# Antibody mutants against a DUF4864 domain-containing protein

The target is a DUF4864 domain-containing protein from Rhodobacterales: MRLIPALLLTLTLALPRPVWAEPEAVKQVIRDQIAAFQVDDFTTAFGYATDKIQGLFGTPQNFGQMVQRGYPMVWRPTALTFLSTKDHPGGVVQSIEVQDRKGRRYVLDYLVLDTDAGWRIDGVFLRPPSDVGV

The starting antibody Fv, numbered sequentially along each chain: VH: QVQLVQSGAEVKKPGASVKVSCKAFGYDFSTYHMHWVRQAPGQGLEWVGWIYPYNGETNYAQKFQGRVTMTRDTSISTAYMELSRLRSDDTAVYYCARLDYFTQSLDIWGQGTMVTVSS VL: DIQMTQSPSSVSASVGDRVTIACRASESIIPILNWYQQRPGKAPQLLIYAFSFLQSGVPSRFSGSGSGTDFTLTINSLQPEDFATYYCQQSFTGRLTFGGGTKLEIK

The two are predicted to dock like this:
């Protein structure tokens, strides 16, 4: 019965699809941007930034140079751990810990906004050492 | 128009306290760290510390630890810096400045507040 | 904390000259380095961020470069408005350190 398979596909497509929880969608954007950095795909990594960040650097190449020079721990991390997620106007602040090739650990706060184009990274703050508060 | 507007000049005696205000216009006050930087007459720039207005978290330069308190009122988009137990070498212009935390640069500065400490 | 050593402390130059200002960090950890211009009686203004990126509205005669612990600001073909004091600034873990400044004076 060929109509039964087509009707079942239509009903399956009409059912509510599970959406990712807000925290998981934010973590995925961060994972995907860092994965793009690992292979020097700065065009893809640039696409995860907000229009503000894109405007500051103008091109994916300029953005990539900034990341390589100023944020090498997220350009080539050897480990990534998601820490707290906190509400923030227009989005969330997602804290992460990364480890560099020398085993040094860094805690960064990612400001991730819920834009019309989806979740986008609007800022990164490198935290002071742990004895100043986390 | 993005800008920071600071309170007016202050004249204080040694041992007093001063509280300088910095009101933000034209951007989301809570989403940018606010830094304080001072400059003694004829001298260079000296970092005092920052406040993150969203949650009130602060970080102070070691030199000012125990004497400086930074606060904010998000309902009026205003940051404050209070410096206690003033000495004559605290005479300076005090600037507030907004940090763009992706570039780690101070991209917008207030006009400065002169604080004079004299007997 | 990272110390920033800026040289020279002052320089005299003429309109049209090329000037180079140096900034050295005490250690090389994460080289986020910014440059600010301060005209007399005015607040500082961001000139260059992240070594070499010009802030919006900054003329192309300004350039920044450097690596490791050594950074430079270059001004090609000085203009009258460029006579000011210049500060480098290191940012690490949210803590800021300024260089001592370089006063650029007319010859």
């Amino acid at each position: 019965m060929r109509l039964i398979p087509a009707l079942l596909l239509t009903l399956t497509l009409a059912l509510p699809r599970p959406v990712w929880a807000e925290p998981e969608a934010v973590k995925q954007v961060i994972r995907d941007q860092i994965a793009a950095f690992q292979v020097d795909d700065f065009t893809t990594a640039f696409g995860y930034a907000t229009d503000k960040i894109q405007g500051l650097f103008g091109t994916p190449q300029n953005f990539g140079q900034m990341v390589q020079r100023g944020y090498p721990m997220v350009w080539r991390p050897t480990a990534l751990t998601f820490l707290s997620t906190k509400d923030h106007p227009g989005g969330v602040v997602q804290s992460i810990e990364v480890q560099d090739r020398k085993g040094r650990r860094y805690v960064l706060d990612y400001l991730v906004l819920d834009t019309d184009a989806g979740w986008r990274i609007d800022g990164v703050f490198l935290r002071p050492p742990s004895d100043v508060g986390v | 128009q993005v800008q920071l507007v600071q309170s007016g000049a202050e004249v204080k005696k040694p041992g007093a306290s001063v509280k300088v205000s910095c009101k933000a216009f034209g951007y989301d006050f809570s989403t940018y760290h606010m830094h304080w930087v001072r400059q003694a007459p004829g001298q260079g720039l000296e970092w005092v510390g920052w406040i993150y207005p969203y949650n009130g978290e602060t970080n102070y330069a070691q030199k000012f630890q125990g004497r400086v308190t930074m606060t904010r009122d998000t309902s009026i988009s205003t940051a404050y810096m209070e410096l206690s137990r003033l000495r004559s070498d605290d005479t300076a212009v005090y600037y507030c400045a907004r940090l763009d935390y992706f570039t780690q640069s101070l991209d917008i500065w207030g006009q400065g507040t002169m604080v004079t400490v004299s007997s | 904390d990272i110390q920033m050593t800026q040289s020279p402390s002052s320089v005299s130059a003429s309109v049209g000259d090329r000037v180079t200002i140096a900034c050295r960090a005490s250690e090389s950890i994460i080289p986020i380095l910014n440059w600010y211009q301060q005209r007399p009686g005015k607040a500082p203004q961001l000139l260059i961020y992240a070594f070499s990126f010009l802030q919006s509205g900054v003329p192309s005669r300004f350039s920044g470069s450097g690596s490791g612990t050594d950074f430079t600001l270059t001004i090609n073909s000085l203009q009258p408005e460029d006579f000011a004091t210049y500060y480098c600034q290191q940012s690490f873990t949210g803590r800021l350190t300024f260089g001592g400044g370089t006063k650029l004076e007319i010859k």

Nothing here is a binding measurement: every structure and outcome is a computed prediction.

## CDR-L1 and CDR-H1

Problem: What does light-chain I to V at position 32 do to the starting design?

Solution: It is predicted to impair binding. In CDR-L1, I32 rests against target G70, whereas the valine mutant cannot be placed reliably on the target. Valine is one carbon smaller and may not reach a glycine, which offers only backbone. The starting design remains the reference, meaning the best design so far.

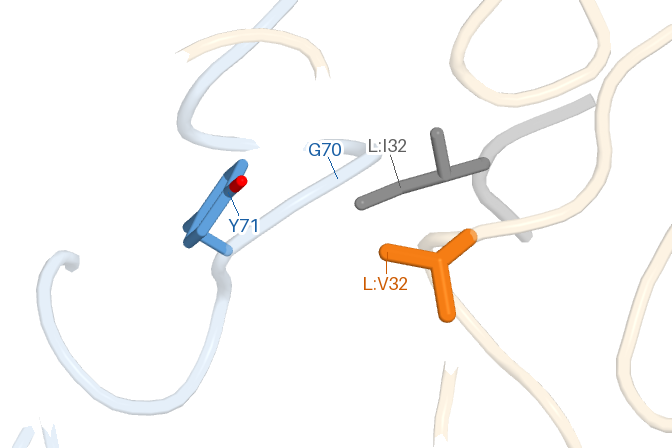
Light-chain I to V at position 32, with the old side chain gray, the new one orange, and target G70 and Y71 blue. These views use one predicted model apiece and draw its polar contacts as dashes; some don't hold up in repeat predictions, and the text doesn't count them.

Problem: How does heavy-chain T to S at position 31 fare?

Solution: This mutant is predicted to bind far more tightly and becomes the reference. In CDR-H1, threonine lies against target H88, while serine only grazes H88 and P89. Elsewhere, light-chain I32 gains contact with target Y71, light-chain A50 meets target F57, and the backbone of light-chain G66 hydrogen-bonds to target R69. Losing a methyl group may let the whole antibody settle differently.

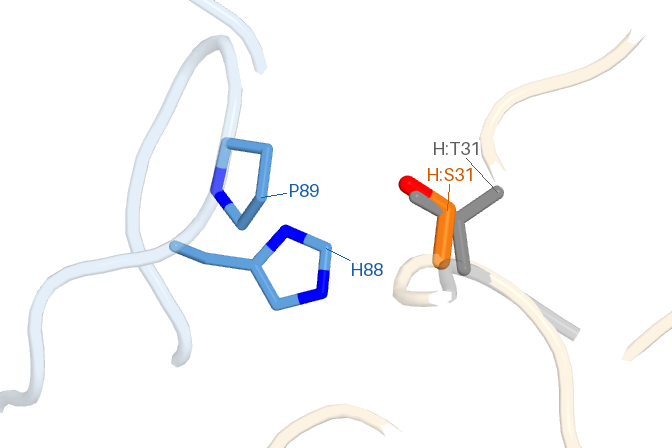
Heavy-chain T to S at position 31, beside target H88 and P89.

## CDR-L3 and the hydrophobic center

Problem: What follows from light-chain G to L at position 94?

Solution: It is predicted to be very damaging and is not kept. This CDR-L3 glycine brushes target F125 and L126, and with leucine the binding arrangement becomes uncertain. The loop, as it sits in this reference, may have trouble accommodating a side chain.

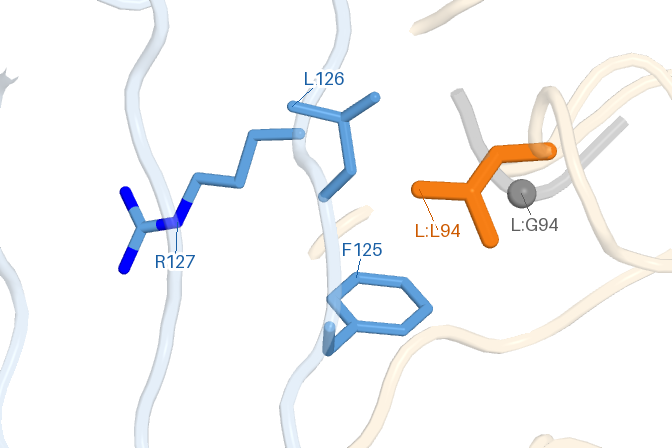
Light-chain G to L at position 94, near target F125, L126 and R127.

Problem: What is the effect of heavy-chain F to M at position 102?

Solution: It is expected to hurt greatly, so phenylalanine stays. In CDR-H3, F102 nestles among target I53, F57, F63, M66 and Y71, and its backbone hydrogen-bonds to Y71. Methionine yields no dependable complex. Although hydrophobic, its flexible chain probably fills this aromatic-rich pocket less well than a rigid ring.

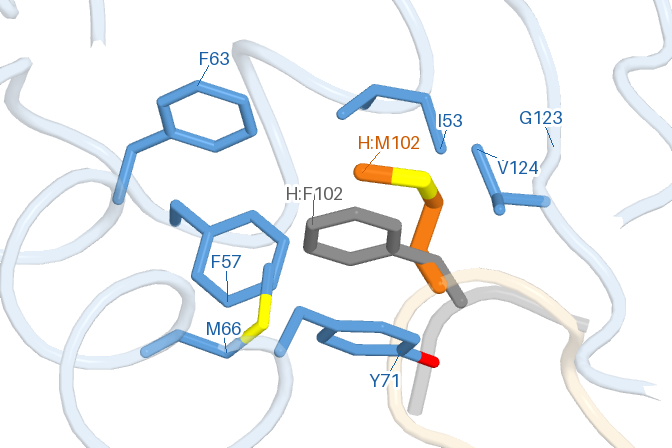
Heavy-chain F to M at position 102, among target I53, F57, F63, M66 and Y71.

Problem: How does light-chain F to L at position 92 compare with the reference?

Solution: It is predicted to bind far more weakly and is set aside. Phenylalanine has no consistent target contact, while leucine reaches target P128. However, heavy-chain F102 loses target F63, and light-chain G66 loses its hydrogen bond to target R69. The new contact seems to come at the expense of the wider fit.

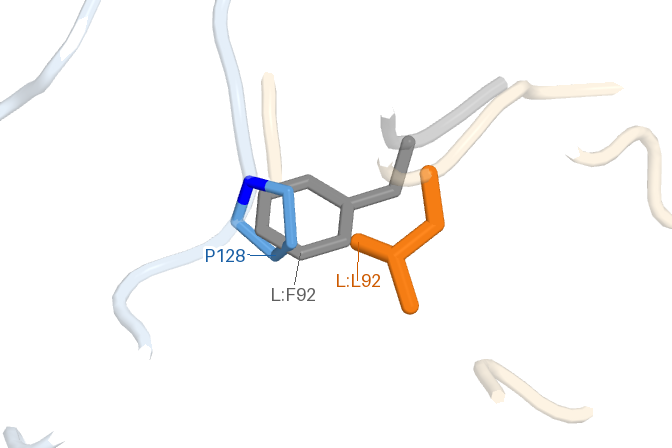
Light-chain F to L at position 92, near target P128, with the old binder laid onto the new pose.

Problem: What happens with light-chain G to W at position 94?

Solution: It is predicted to impair binding severely, and the reference stands. Glycine's faint contact with target F125 and L126 gives way to a complex too uncertain to interpret. The large indole ring may crowd the loop.

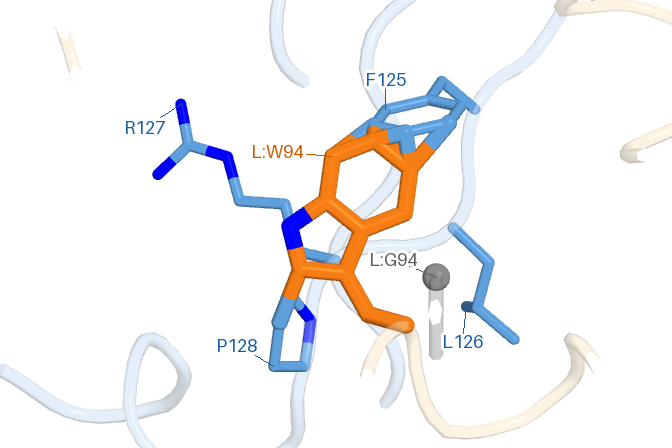
Light-chain G to W at position 94, near target F125 through P128.

## Heavy-chain loops and the target's K52–L56 stretch

Problem: What does heavy-chain M to I at position 34 do?

Solution: It is predicted to be tolerated, with no clear gain, and is not carried forward. Neither residue makes lasting contact with the target from this CDR-H1 position, and both hydrophobic side chains presumably support the loop about equally.

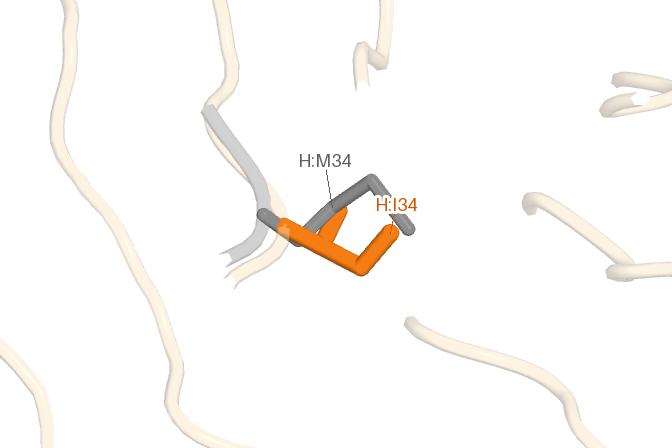
Heavy-chain M to I at position 34, with no target residue close enough to draw.

Problem: How does heavy-chain D to E at position 100 fare?

Solution: Predicted binding is about the same, so the reference keeps aspartate. Both acids form a salt bridge from CDR-H3 to target K52, and the longer glutamate also touches target L56. Heavy-chain S31 gains a hydrogen bond to target H88, and heavy-chain W50 and N59 reach target P128. Losses may offset these gains: heavy-chain Y101 leaves target F125, and light-chain A50 leaves target F57.

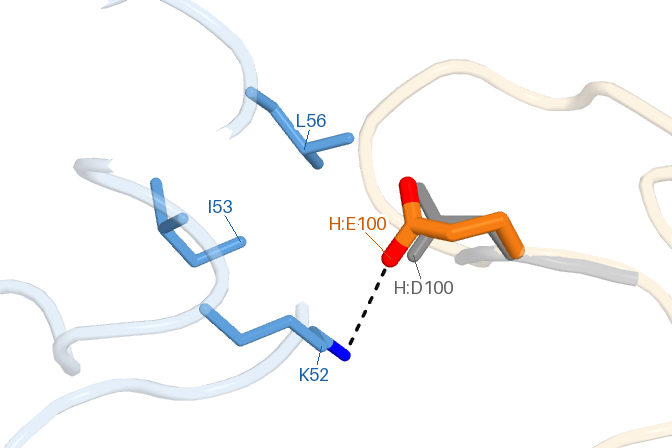
Heavy-chain D to E at position 100, beside target K52, I53 and L56.

Problem: What follows from light-chain Y to R at position 49?

Solution: It is expected to hurt, and tyrosine is retained. Both framework residues lie against target L56 and hydrogen-bond to its backbone, so the contacts do not explain the difference. A flexible, charged side chain may suit this hydrophobic patch less well.

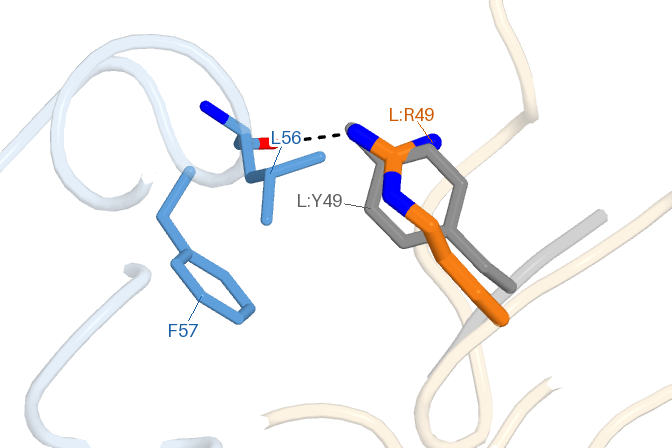
Light-chain Y to R at position 49, beside target L56 and F57.

Problem: What happens when heavy-chain D to E at position 100 joins light-chain P to S at position 31 and F to L at position 92?

Solution: The combination is predicted to be advantageous, and all three mutations enter the reference. Glutamate keeps the salt bridge to target K52 and adds contact with target L56. Neither light-chain position steadily touches the target before or after. Alone, the glutamate is neutral and the leucine very damaging in the predictions. Replacing proline might relax CDR-L1, but that mutation is not tested separately, so the credit belongs to the set.

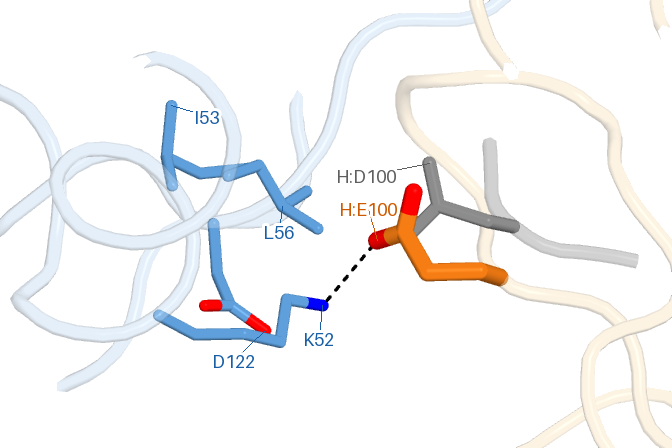
Heavy-chain D to E at position 100, with target K52, I53, L56 and D122.

## The light-chain loops

Problem: What does light-chain G to L at position 94 do in this reference?

Solution: It is predicted to weaken binding sharply and is dropped. Glycine now has no consistent target contact, and the leucine mutant finds no reliable placement. The cause may lie in the loop's shape, since there is no steady contact here to lose.

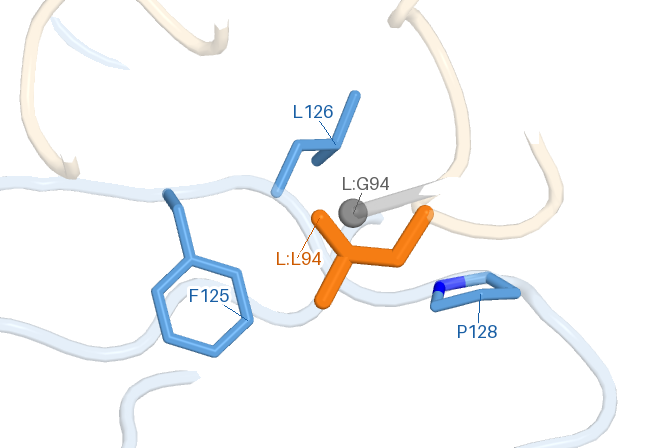
Light-chain G to L at position 94, near target F125, L126 and P128.

Problem: What is the effect of light-chain I to F at position 29?

Solution: It is expected to help, and this mutant becomes the reference. Neither residue steadily touches the target, so direct contacts offer no explanation. The larger ring may alter packing beneath CDR-L1 and reposition its neighbors.

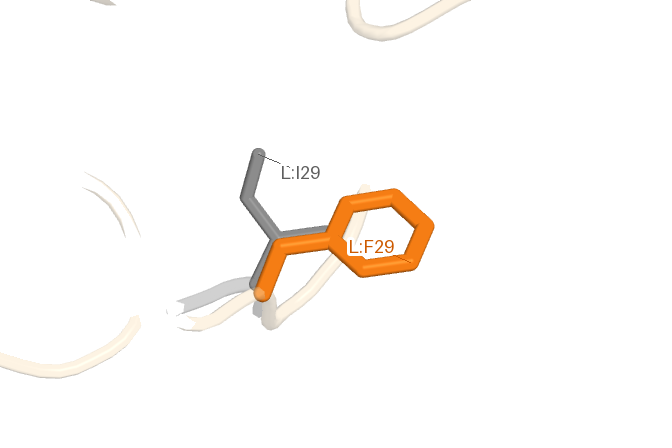
Light-chain I to F at position 29, with no target residue near enough to show.

Problem: How does light-chain F to P at position 53 fare?

Solution: It is predicted to be damaging, so phenylalanine stays. From CDR-L2, the ring covers target F57, N62 and M66, while proline reaches only F57. Reduced coverage of this helical surface is a likely cause, and proline may also strain the backbone.

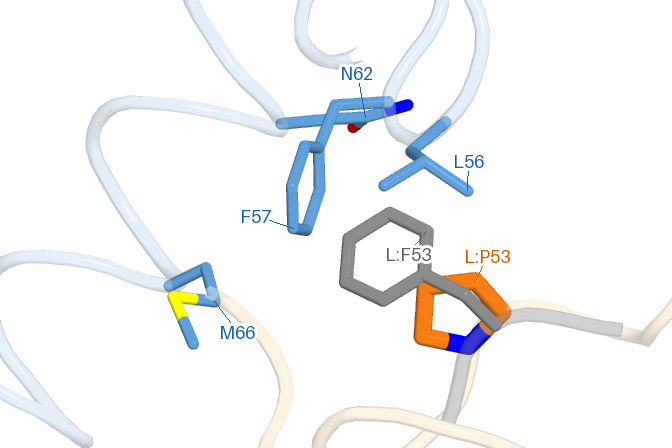
Light-chain F to P at position 53, facing target L56, F57, N62 and M66.

## Around the target's D87–P89 patch

Problem: What follows from heavy-chain Y to F at position 54?

Solution: It is predicted to be tolerated without clear benefit, and the reference is unchanged. Either CDR-H2 ring lies against target D87, H88 and P89, suggesting that the tyrosine hydroxyl adds little here.

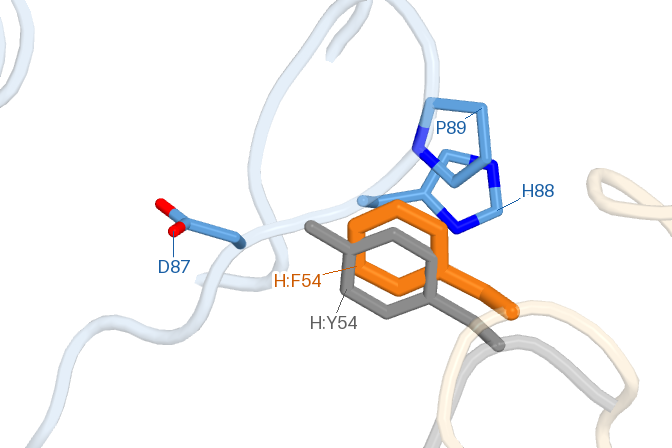
Heavy-chain Y to F at position 54, beside target D87, H88 and P89.

Problem: What happens when heavy-chain S to I at position 30 and Y to N at position 52 join light-chain F to M at position 53?

Solution: This mutant is predicted to bind more weakly, and none of its mutations is kept. Isoleucine firms up serine's glancing contact with target P89. However, asparagine loses tyrosine's packing and hydrogen bond with target H88, and methionine holds target F57 and N62 but loses M66. Removing two aromatic rings may outweigh the gain, though no single mutation can be blamed.

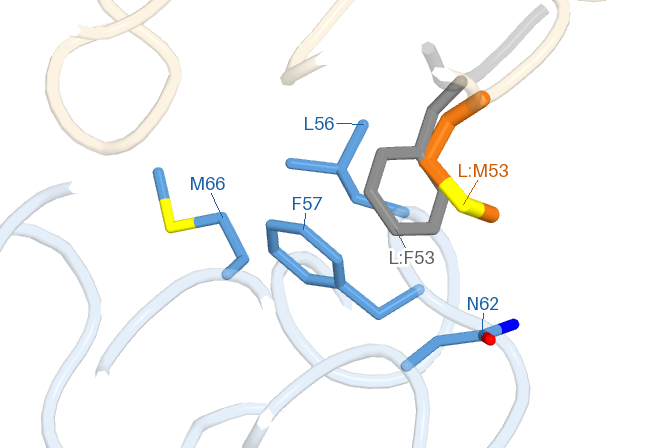
Light-chain F to M at position 53, facing target L56, F57, N62 and M66.

## CDR-H3 and CDR-L3

Problem: What is the effect of heavy-chain E to Y at position 100?

Solution: It is expected to hurt greatly, and glutamate remains. Tyrosine touches target K52 and L56 but cannot make glutamate's salt bridge to K52. Heavy-chain Y32 and Y54 gain hydrogen bonds to target K52 and the D87 backbone, respectively. Light-chain T93 gains target L126, while light-chain A50 loses target F57. With both acids acceptable here, negative charge appears to matter more than the added contacts.

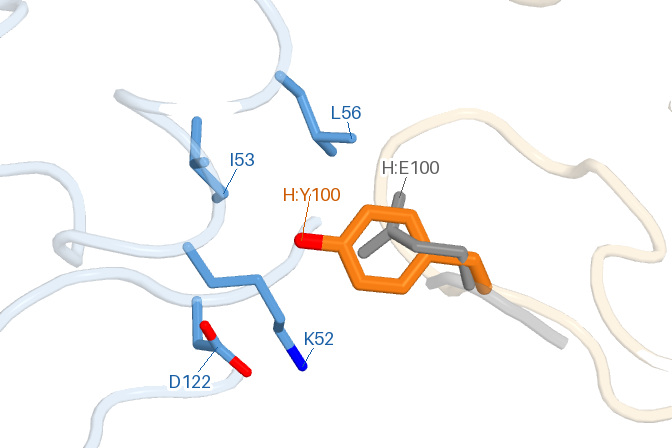
Heavy-chain E to Y at position 100, with target K52, I53, L56 and D122.

Problem: How does light-chain G to L at position 94 fare in this reference?

Solution: It is predicted to improve binding and is carried forward. Where glycine skims target F125 and L126, leucine sits against F125. Light-chain L92 now contacts target Y71 and L126 and forms a backbone-to-backbone hydrogen bond with L126, while light-chain T93 releases target R127. Light-chain F29 is the only sequence difference from the previous attempt, which suggests that it helps CDR-L3 accommodate leucine.

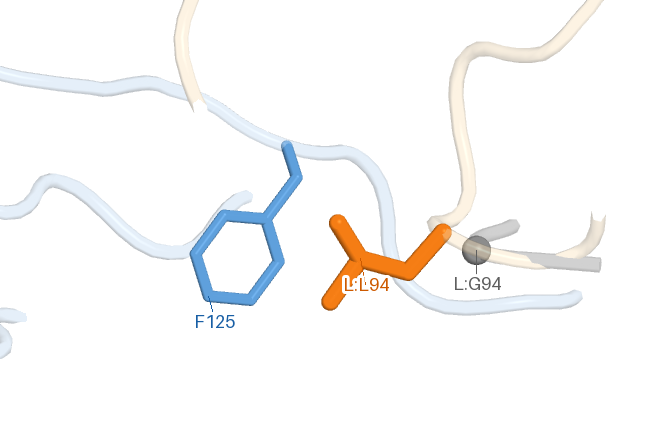
Light-chain G to L at position 94, beside target F125.

## The whole interface

The best design combines heavy-chain S31 and E100 with light-chain F29, S31, L92 and L94. It is predicted to bind far more tightly than the start, through a confidently modelled interface.

Its sequence: VH: QVQLVQSGAEVKKPGASVKVSCKAFGYDFSSYHMHWVRQAPGQGLEWVGWIYPYNGETNYAQKFQGRVTMTRDTSISTAYMELSRLRSDDTAVYYCARLEYFTQSLDIWGQGTMVTVSS VL: DIQMTQSPSSVSASVGDRVTIACRASESFISILNWYQQRPGKAPQLLIYAFSFLQSGVPSRFSGSGSGTDFTLTINSLQPEDFATYYCQQSLTLRLTFGGGTKLEIK

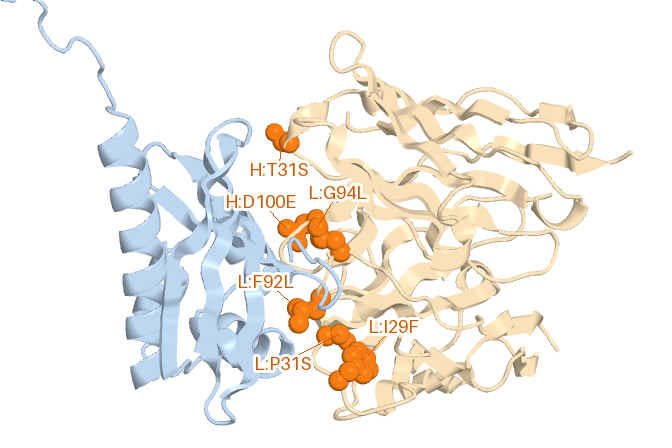
The final complex, with the target pale blue, the binder pale orange, and side chains that differ from the start as orange spheres.

The predictions favor phenylalanine at heavy-chain 102, in the pocket lined by target I53, F57, F63, M66 and Y71, and an acid at heavy-chain 100, opposite target K52. They prefer aromatic rings at light-chain 49 and 53 against the target's helices, and isoleucine over valine at light-chain 32. Near target H88, they favor a small serine at heavy-chain 31, either tyrosine or phenylalanine at 54, and probably tyrosine at 52.

Along target F125 and L126, leucines at light-chain 92 and 94 are favored only in designs that also carry CDR-L1 mutations, so these two loops are best judged together. The predictions argue against removing the negative charge facing target K52, trading contacting rings for flexible side chains or proline, and accepting a new local contact that disturbs the wider fit.